# Side-chain changes in a nanobody designed against ClpS

The target is the ATP-dependent Clp protease adaptor protein ClpS from Williamwhitmania taraxaci, or possibly one domain of it. The site is mostly helical, with acidic residues beside a hydrophobic patch. The binder is a 126-residue nanobody.

Target sequence: MEDLLDELNLKQVLVLHNDEVNEFVYVVDTLVEVCDHGSLQAEQCTLITHYKGKCNVKYGSLTRLKPIKDELNRRGLQATIENSLS

Starting nanobody: QVQLVESGGGLVQPGGSLRLSCAASGSTSNVYANGWYRQAPGKQRELVAHIFSWGFLDYADSVKGRFTISRDNAKNTVYLQMNSLKPEDTAVYYCNERTYRPGRRGRRGSSVYSSWGQGTQVTVSS

Folding the sequences together gives this model.
């Protein structure tokens, strides 16, 4: 039986925000290890975050995204979960 | 180079249980995730479960509450405990290991690699 809350939470997005503290390679490595990015995706997201201020890095339910956000924050990155609807 | 060998598959009745093992040998440095995937005849390979080096466990919706992924680091072995098995769980199960080679000291071009086992058949039938 599908969880109705999980279906509603599939409209969430994990957003990485720019910071001036973390080096490029550290951010890329963290996106791979924590968000399961491929190397190209992690590099592209890091560049977009740097130049555009933020990047959407993963979509999913709140239940799936919250542990990932918390781990990114624990590793010193600025991450939030936002509604993906316009 | 790593070699992954799955074991524990077989024929089981609906409602039964199986425990799959994935033993890794060879070089295993920089592993960030291990997983189980499955492929039924005529279908694409799909994720069943991931276990991440930082402790996060991620399951496909279809197996939540019935399957449990775990890892024994001392034995370099990943397990999939499968309970309450259903005919739709019938598939070849493959284990997977993801490694990351980070860029270093002025280099870009980090690399992500996947290694796959040969697969083990799970058949759930009356």
């Amino acid at each position: 039986m599908e969880d109705l809350l999980d279906e509603l939470n599939l409209k969430q997005v994990l957003v990485l925000h720019n910071d001036e503290v973390n080096e490029f390679v550290y951010v890329v490595d963290t996106l791979v290890e924590v968000c399961d990015h491929g190397s190209l995706q992690a590099e592209q997201c890091t560049l977009i975050t740097h130049y555009k201020g933020k990047c959407n890095v993963k979509y999913g339910s709140l239940t799936r995204l919250k542990p990932i956000k918390d781990e990114l924050n624990r590793r010193g990155l600025q991450a939030t979960i936002e509604n993906s609807l316009s | 180079q790593v070699q992954l060998v799955e074991s524990g598959g077989g024929l089981v009745q609906p409602g039964g249980s199986l425990r799959l093992s994935c033993a890794a040998s060879g070089s295993t440095s920089n592993v960030y995730a291990n997983g189980w995937y499955r492929q039924a005849p005529g279908k694409q390979r799909e994720l069943v479960a991931h276990i991440f080096s930082w402790g996060f466990l991620d399951y496909a919706d279809s197996v939540k509450g019935r399957f449990t992924i775990s890892r024994d680091n001392a034995k370099n072995t990943v397990y999939l405990q499968m309970n309450s098995l259903k005919p739709e769980d019938t598939a070849v199960y493959y284990c997977n290991e993801r490694t990351y080679r980070p860029g270093r000291r002025g280099r870009r071009g980090s690399s992500v690699y996947s290694s796959w086992g040969q697969g083990t058949q799970v058949t759930v039938s009356s």

Numbering is sequential along each chain and follows no antibody scheme. All structures here are computed, so every effect on binding is a prediction, not a measurement. Each step changes the nanobody and is compared with the parent sequence, the best design up to that point.

## CDR3 and the CDR2 aromatics

Step 1 combines p.Ser110Asn and p.Ser111Ala in CDR3. The backbone of Ser110 hydrogen-bonds to target Ser39, which Ser111 only grazes. The pair is predicted to be neutral. Asn110 adds a side-chain hydrogen bond to Ser39, but binder Val112 loses its packing there, and the two effects may cancel.

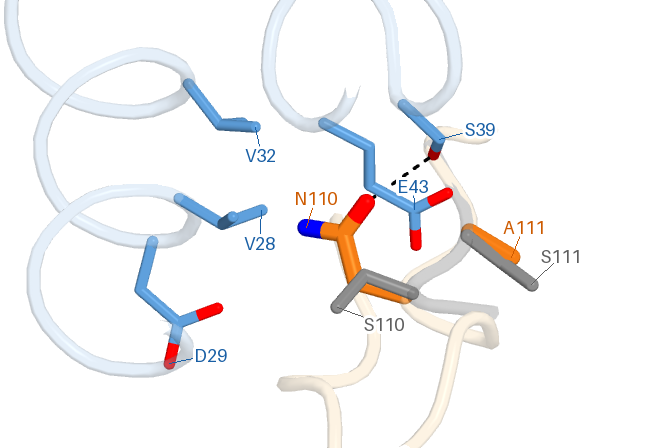
Changes p.Ser110Asn and p.Ser111Ala near target Asp29, Ser39 and Glu43, with old side chains gray, new ones orange and target residues blue. Throughout, dashed lines are the polar contacts of just the one model drawn; the description keeps to bonds found in a majority of the models.

Step 2 introduces p.Arg108Tyr and p.Ser110Leu, replacing an arginine that brushes target Glu43 and Leu47 and the serine bonded to Ser39. The result is a large predicted loss. The variant cannot be placed reliably, so no contacts explain the result or distinguish the two changes.

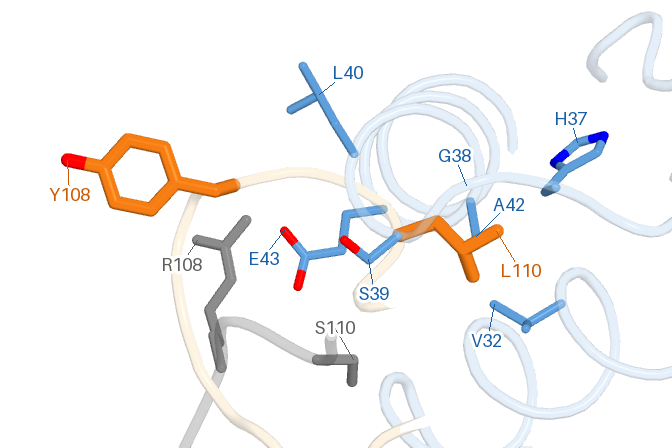
Changes p.Arg108Tyr and p.Ser110Leu on the parent pose, near target Ser39, Leu40 and Glu43.

Step 3 pairs p.Phe56Ile with p.Val112Ile. Phe56 of CDR2 rests on target Pro67 and Ile68, and Val112 on Val32, Gly38 and Ser39. This is predicted to be strongly deleterious, leaving the binding mode uncertain. Both positions stay hydrophobic, which suggests that shape matters at one or both.

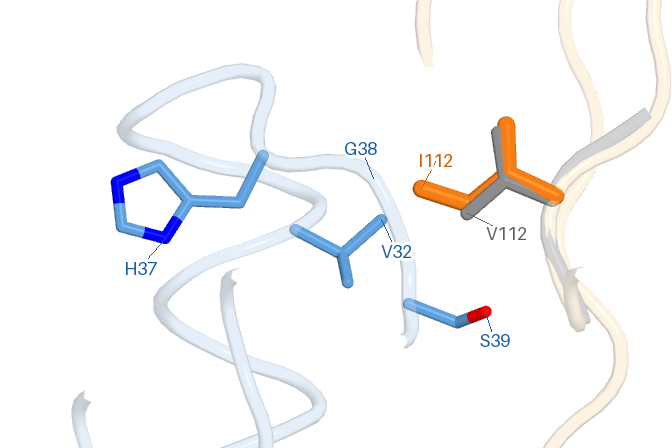
Change p.Val112Ile on the parent pose, near target Val32, Gly38 and Ser39.

Step 4 combines p.Trp54Ser with p.Phe56Ile. Trp54 hydrogen-bonds to the backbone of target Glu33 and lies against Val34, Pro67, Ile68 and Glu71, sharing Pro67 and Ile68 with Phe56. A large loss is predicted, with no dependable pose. Removing both rings probably uncovers the hydrophobic patch.

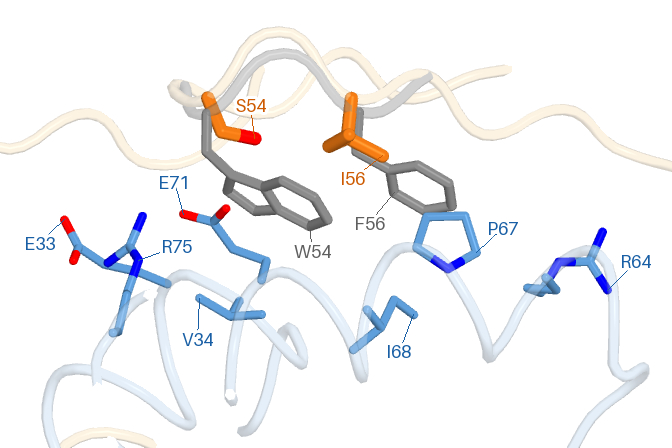
Changes p.Trp54Ser and p.Phe56Ile on the parent pose, near target Val34, Pro67 and Ile68.

## Around target Asp29, Glu33 and Asp36

Step 5 makes the CDR3 change p.Tyr100Asn. The tyrosine lies against target Asp29 and Val32 and hydrogen-bonds to Asp29. The change is predicted to be beneficial and enters the parent sequence. Asn100 contacts Val32 and Glu33, hydrogen-bonding to the latter, while the backbone of binder Gly103 now bonds to Asp29. A smaller side chain may let the loop settle against this helix.

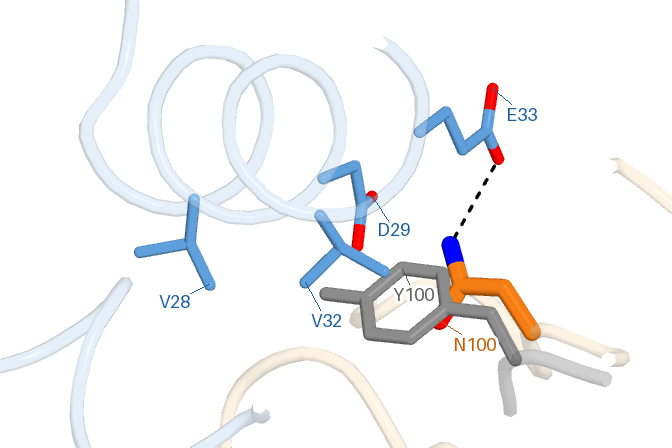
Change p.Tyr100Asn near target Asp29, Val32 and Glu33.

Step 6 introduces p.Tyr32Gln and p.Trp54His. Binder Tyr32, in CDR1, covers target Val32 and Glu33 and hydrogen-bonds to Asp36, while Trp54 spans the hydrophobic patch. The pair gives a large predicted loss and no trustworthy placement. Both replacements offer less nonpolar surface, though either could be responsible.

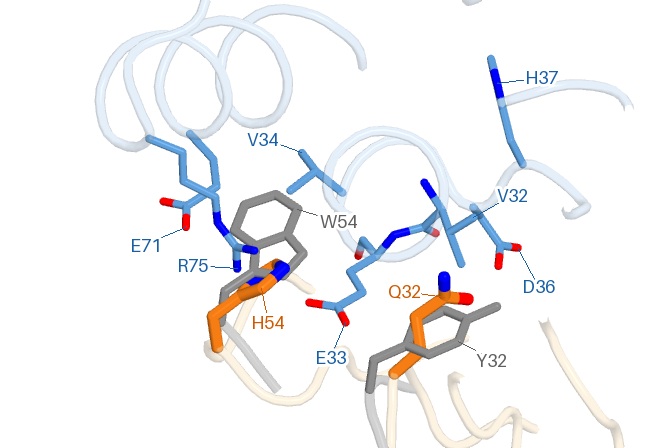
Changes p.Tyr32Gln and p.Trp54His on the parent pose, near target Glu33, Val34 and Asp36.

Step 7 combines p.Arg98Lys and p.Ser111Asp. Arg98 forms a salt bridge with target Asp36, and Ser111 lightly touches Ser39. A gain is predicted, and both changes are carried forward. Lys98 keeps the salt bridge and also packs against Asp36, whereas Asp111 remains peripheral. A closer fit of lysine is plausible, but neither change is tested alone.

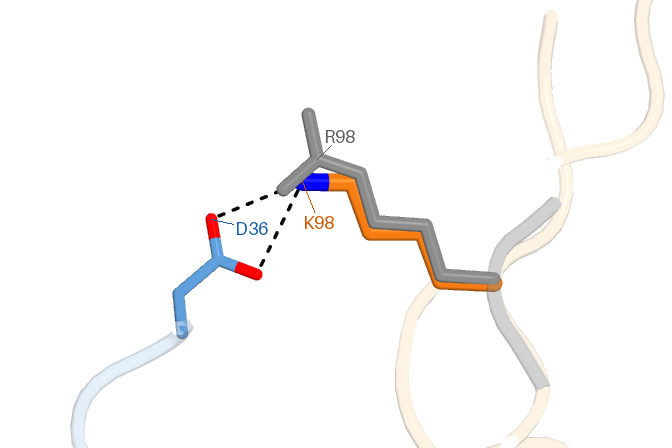
Change p.Arg98Lys beside target Asp36.

Step 8 applies p.Pro102Asp to a CDR3 proline at the edge of target Asp29. The predicted effect is neutral, and the parent sequence stands. Asp102 brings a like charge near Asp29, a cost perhaps offset by a new hydrogen bond from binder Asn100 to that residue.

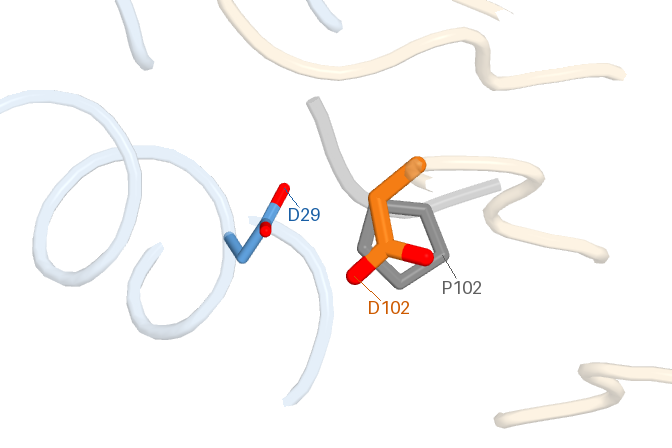
Change p.Pro102Asp beside target Asp29.

## Target Arg64 and Asp36

Step 9 makes the CDR2 change p.Asp58Thr. The aspartate lies against target Arg64 and forms a salt bridge with it. This single change is predicted to be strongly deleterious, and the complex is no longer modeled with confidence. Uncharged threonine cannot form the ion pair, which probably helps anchor this end of the interface.

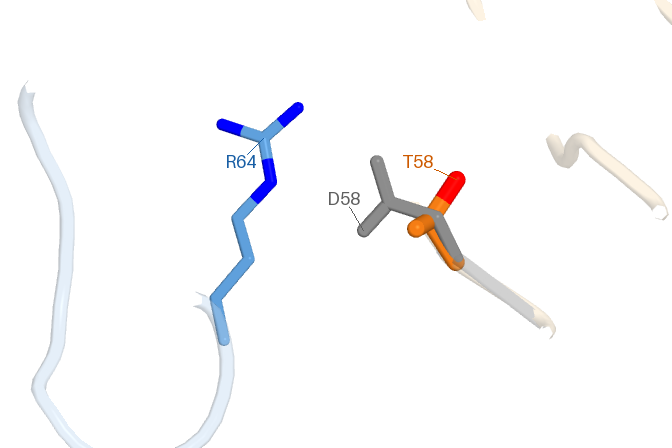
Change p.Asp58Thr on the parent pose, beside target Arg64.

Step 10 pairs p.Tyr32Leu with p.Phe52Leu. Tyr32 contacts target Val32, Glu33 and Asp36, and Phe52 of CDR2 leans on Asp36. The outcome is predicted to be neutral, so neither is kept. The leucines preserve the packing, but the Tyr32 hydrogen bond disappears, as do the contacts of binder Asn100 with Val32 and Glu33. In apparent compensation, binder His50 packs against Asp36, Ser53 hydrogen-bonds to Glu33, and Trp54 bonds to the Val34 backbone.

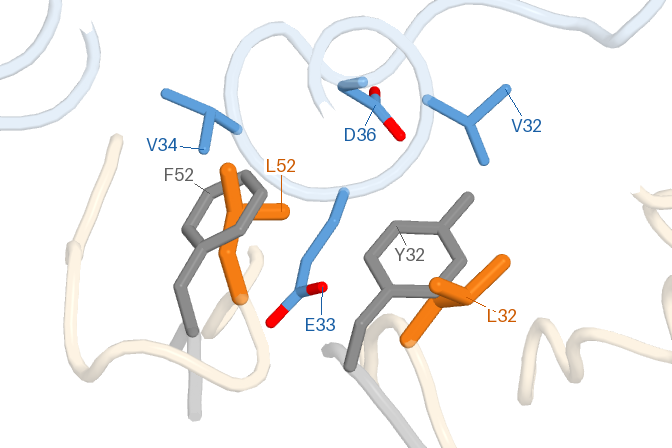
Changes p.Tyr32Leu and p.Phe52Leu near target Val32, Glu33 and Asp36.

Step 11 introduces p.Phe52Arg and p.Asp58Arg, at the residues facing target Asp36 and Arg64, respectively. A large predicted loss follows, without a credible pose. Arg58 would replace the salt bridge with repulsion, consistent with step 9, while the effect of Arg52 is unresolved.

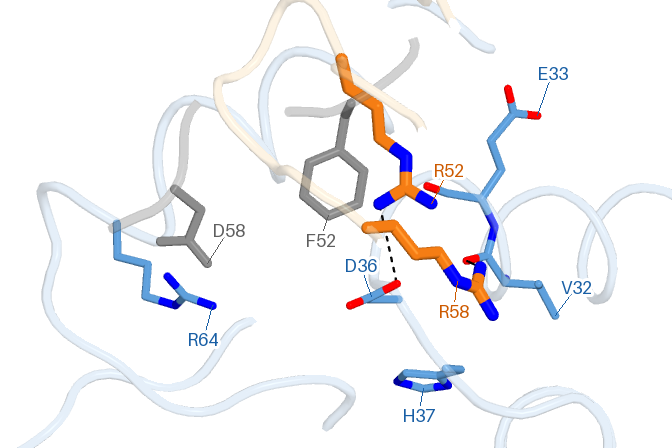
Changes p.Phe52Arg and p.Asp58Arg near target Asp36 and Arg64.

## CDR3 contacts and the hydrophobic patch

Step 12 makes the change p.Ser110Arg. In the current parent sequence, Ser110 hydrogen-bonds to target Asp29 and, through its backbone, to Ser39. The change is predicted to be neutral and is not retained. Arg110 only skims Val25, Val28, Asp29 and Ser39, suggesting that the serine's bonds are dispensable.

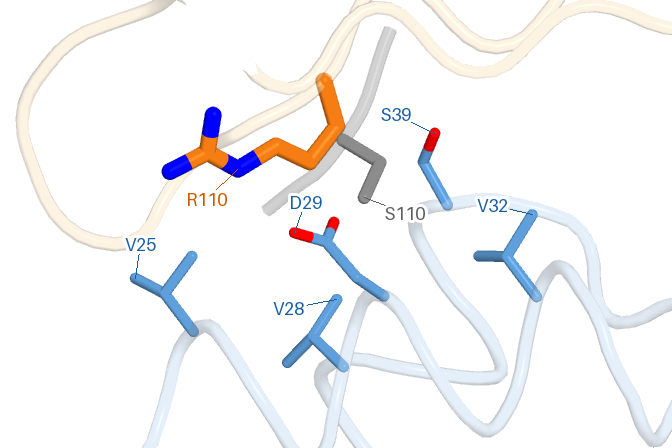
Change p.Ser110Arg near target Val25, Val28, Asp29 and Ser39.

Step 13 combines p.Phe56Met and p.Lys98Glu. Phe56 covers target Pro67 and Ile68, and Lys98 pairs with Asp36. The combination is predicted to be strongly deleterious, and no placement is convincing. Glutamate would repel Asp36 and methionine lacks a flat ring, so either may contribute.

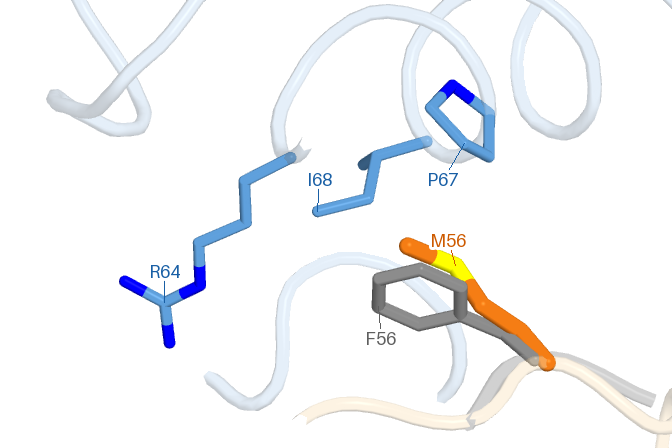
Change p.Phe56Met on the parent pose, near target Pro67 and Ile68.

Step 14 applies p.Asn100Ile to the asparagine that contacts target Val32 and hydrogen-bonds to Glu33. The prediction is neutral, and asparagine stays. Ile100 packs against Asp29, Val32 and Glu33 without that bond. Together with step 5, this suggests that modest size matters more here than polarity.

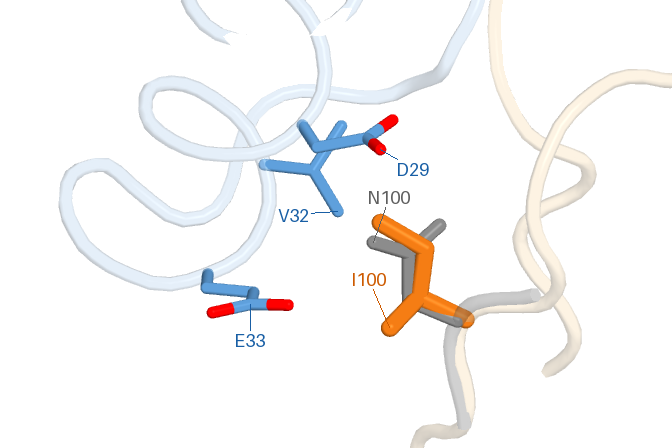
Change p.Asn100Ile near target Asp29, Val32 and Glu33.

Step 15 pairs p.Trp54Asn with p.Pro102Arg. Trp54 reaches from target Glu33 and Val34 to Pro67, Ile68 and Glu71, whereas Pro102 just reaches Asp29. The predicted loss is large, and the pose is undetermined. Losing the indole is the likelier cause, since position 102 tolerates aspartate, but the changes are not separated.

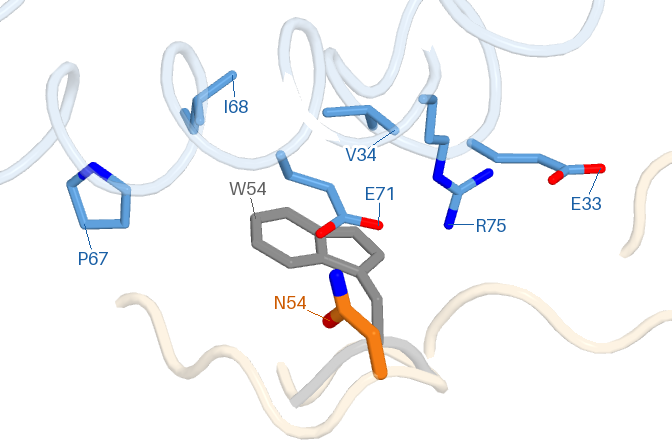
Change p.Trp54Asn on the parent pose, near target Val34, Pro67, Ile68 and Glu71.

Step 16 tests p.Trp54Ser alone, at the tryptophan that covers the patch and bonds to the target Glu33 backbone. It is predicted to be strongly deleterious. The nanobody adopts a different pose, with Ser54 hydrogen-bonded to target Glu43. The broad indole therefore seems necessary for the original arrangement, in line with every other replacement here.

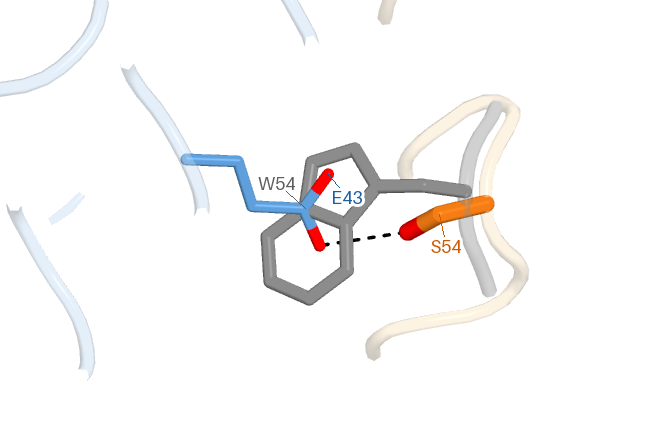
Change p.Trp54Ser beside target Glu43, with the parent binder laid onto the variant's pose.

Step 17 tests p.Phe56Ile alone, at the ring resting on target Pro67 and Ile68. The result is a large predicted loss with no reliable binding mode. Branched isoleucine probably cannot reproduce the flat contact with proline, and this change could by itself account for steps 3 and 4.

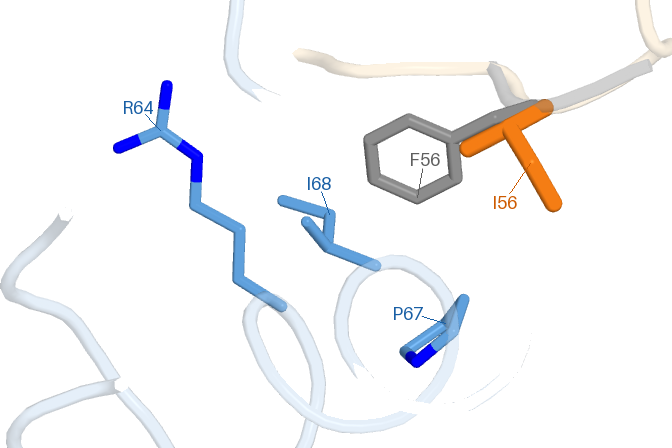
Change p.Phe56Ile on the parent pose, near target Pro67 and Ile68.

## The resulting interface

The best design overall is that of step 7, carrying p.Arg98Lys, p.Tyr100Asn and p.Ser111Asp. It shows a large predicted gain over the starting nanobody, and its interface is modeled with confidence.

Final nanobody: QVQLVESGGGLVQPGGSLRLSCAASGSTSNVYANGWYRQAPGKQRELVAHIFSWGFLDYADSVKGRFTISRDNAKNTVYLQMNSLKPEDTAVYYCNEKTNRPGRRGRRGSDVYSSWGQGTQVTVSS

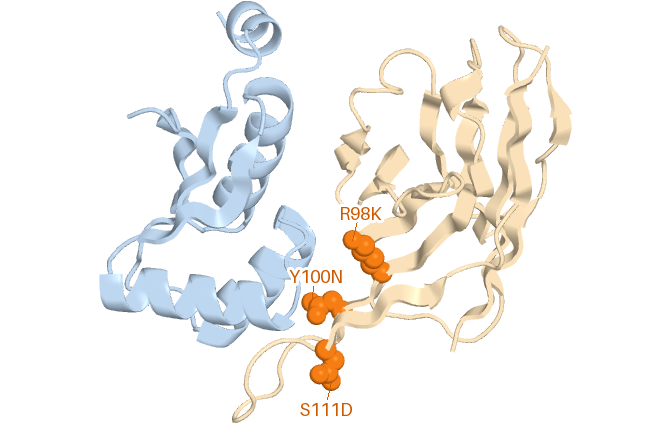
The final complex, with the target pale blue, the binder pale orange and side chains that differ from the start as orange spheres.

The predictions favor a binder that covers target Val34, Pro67 and Ile68 with the aromatic pair Trp54 and Phe56, and that places Asp58 against target Arg64. Target Asp36 appears to suit a positive partner at binder position 98, where lysine is retained together with Asp111. Near target Val32 and Glu33, a compact asparagine or isoleucine at position 100 is preferred to tyrosine. Binder positions 32 and 52 accept leucine together, and positions 102 and 110 tolerate some variation without predicted benefit.

The predictions argue against shrinking Trp54, replacing the Phe56 ring with an aliphatic chain, or removing the negative charge at position 58. Acid at position 98 also looks unfavorable, although it is seen only alongside another change.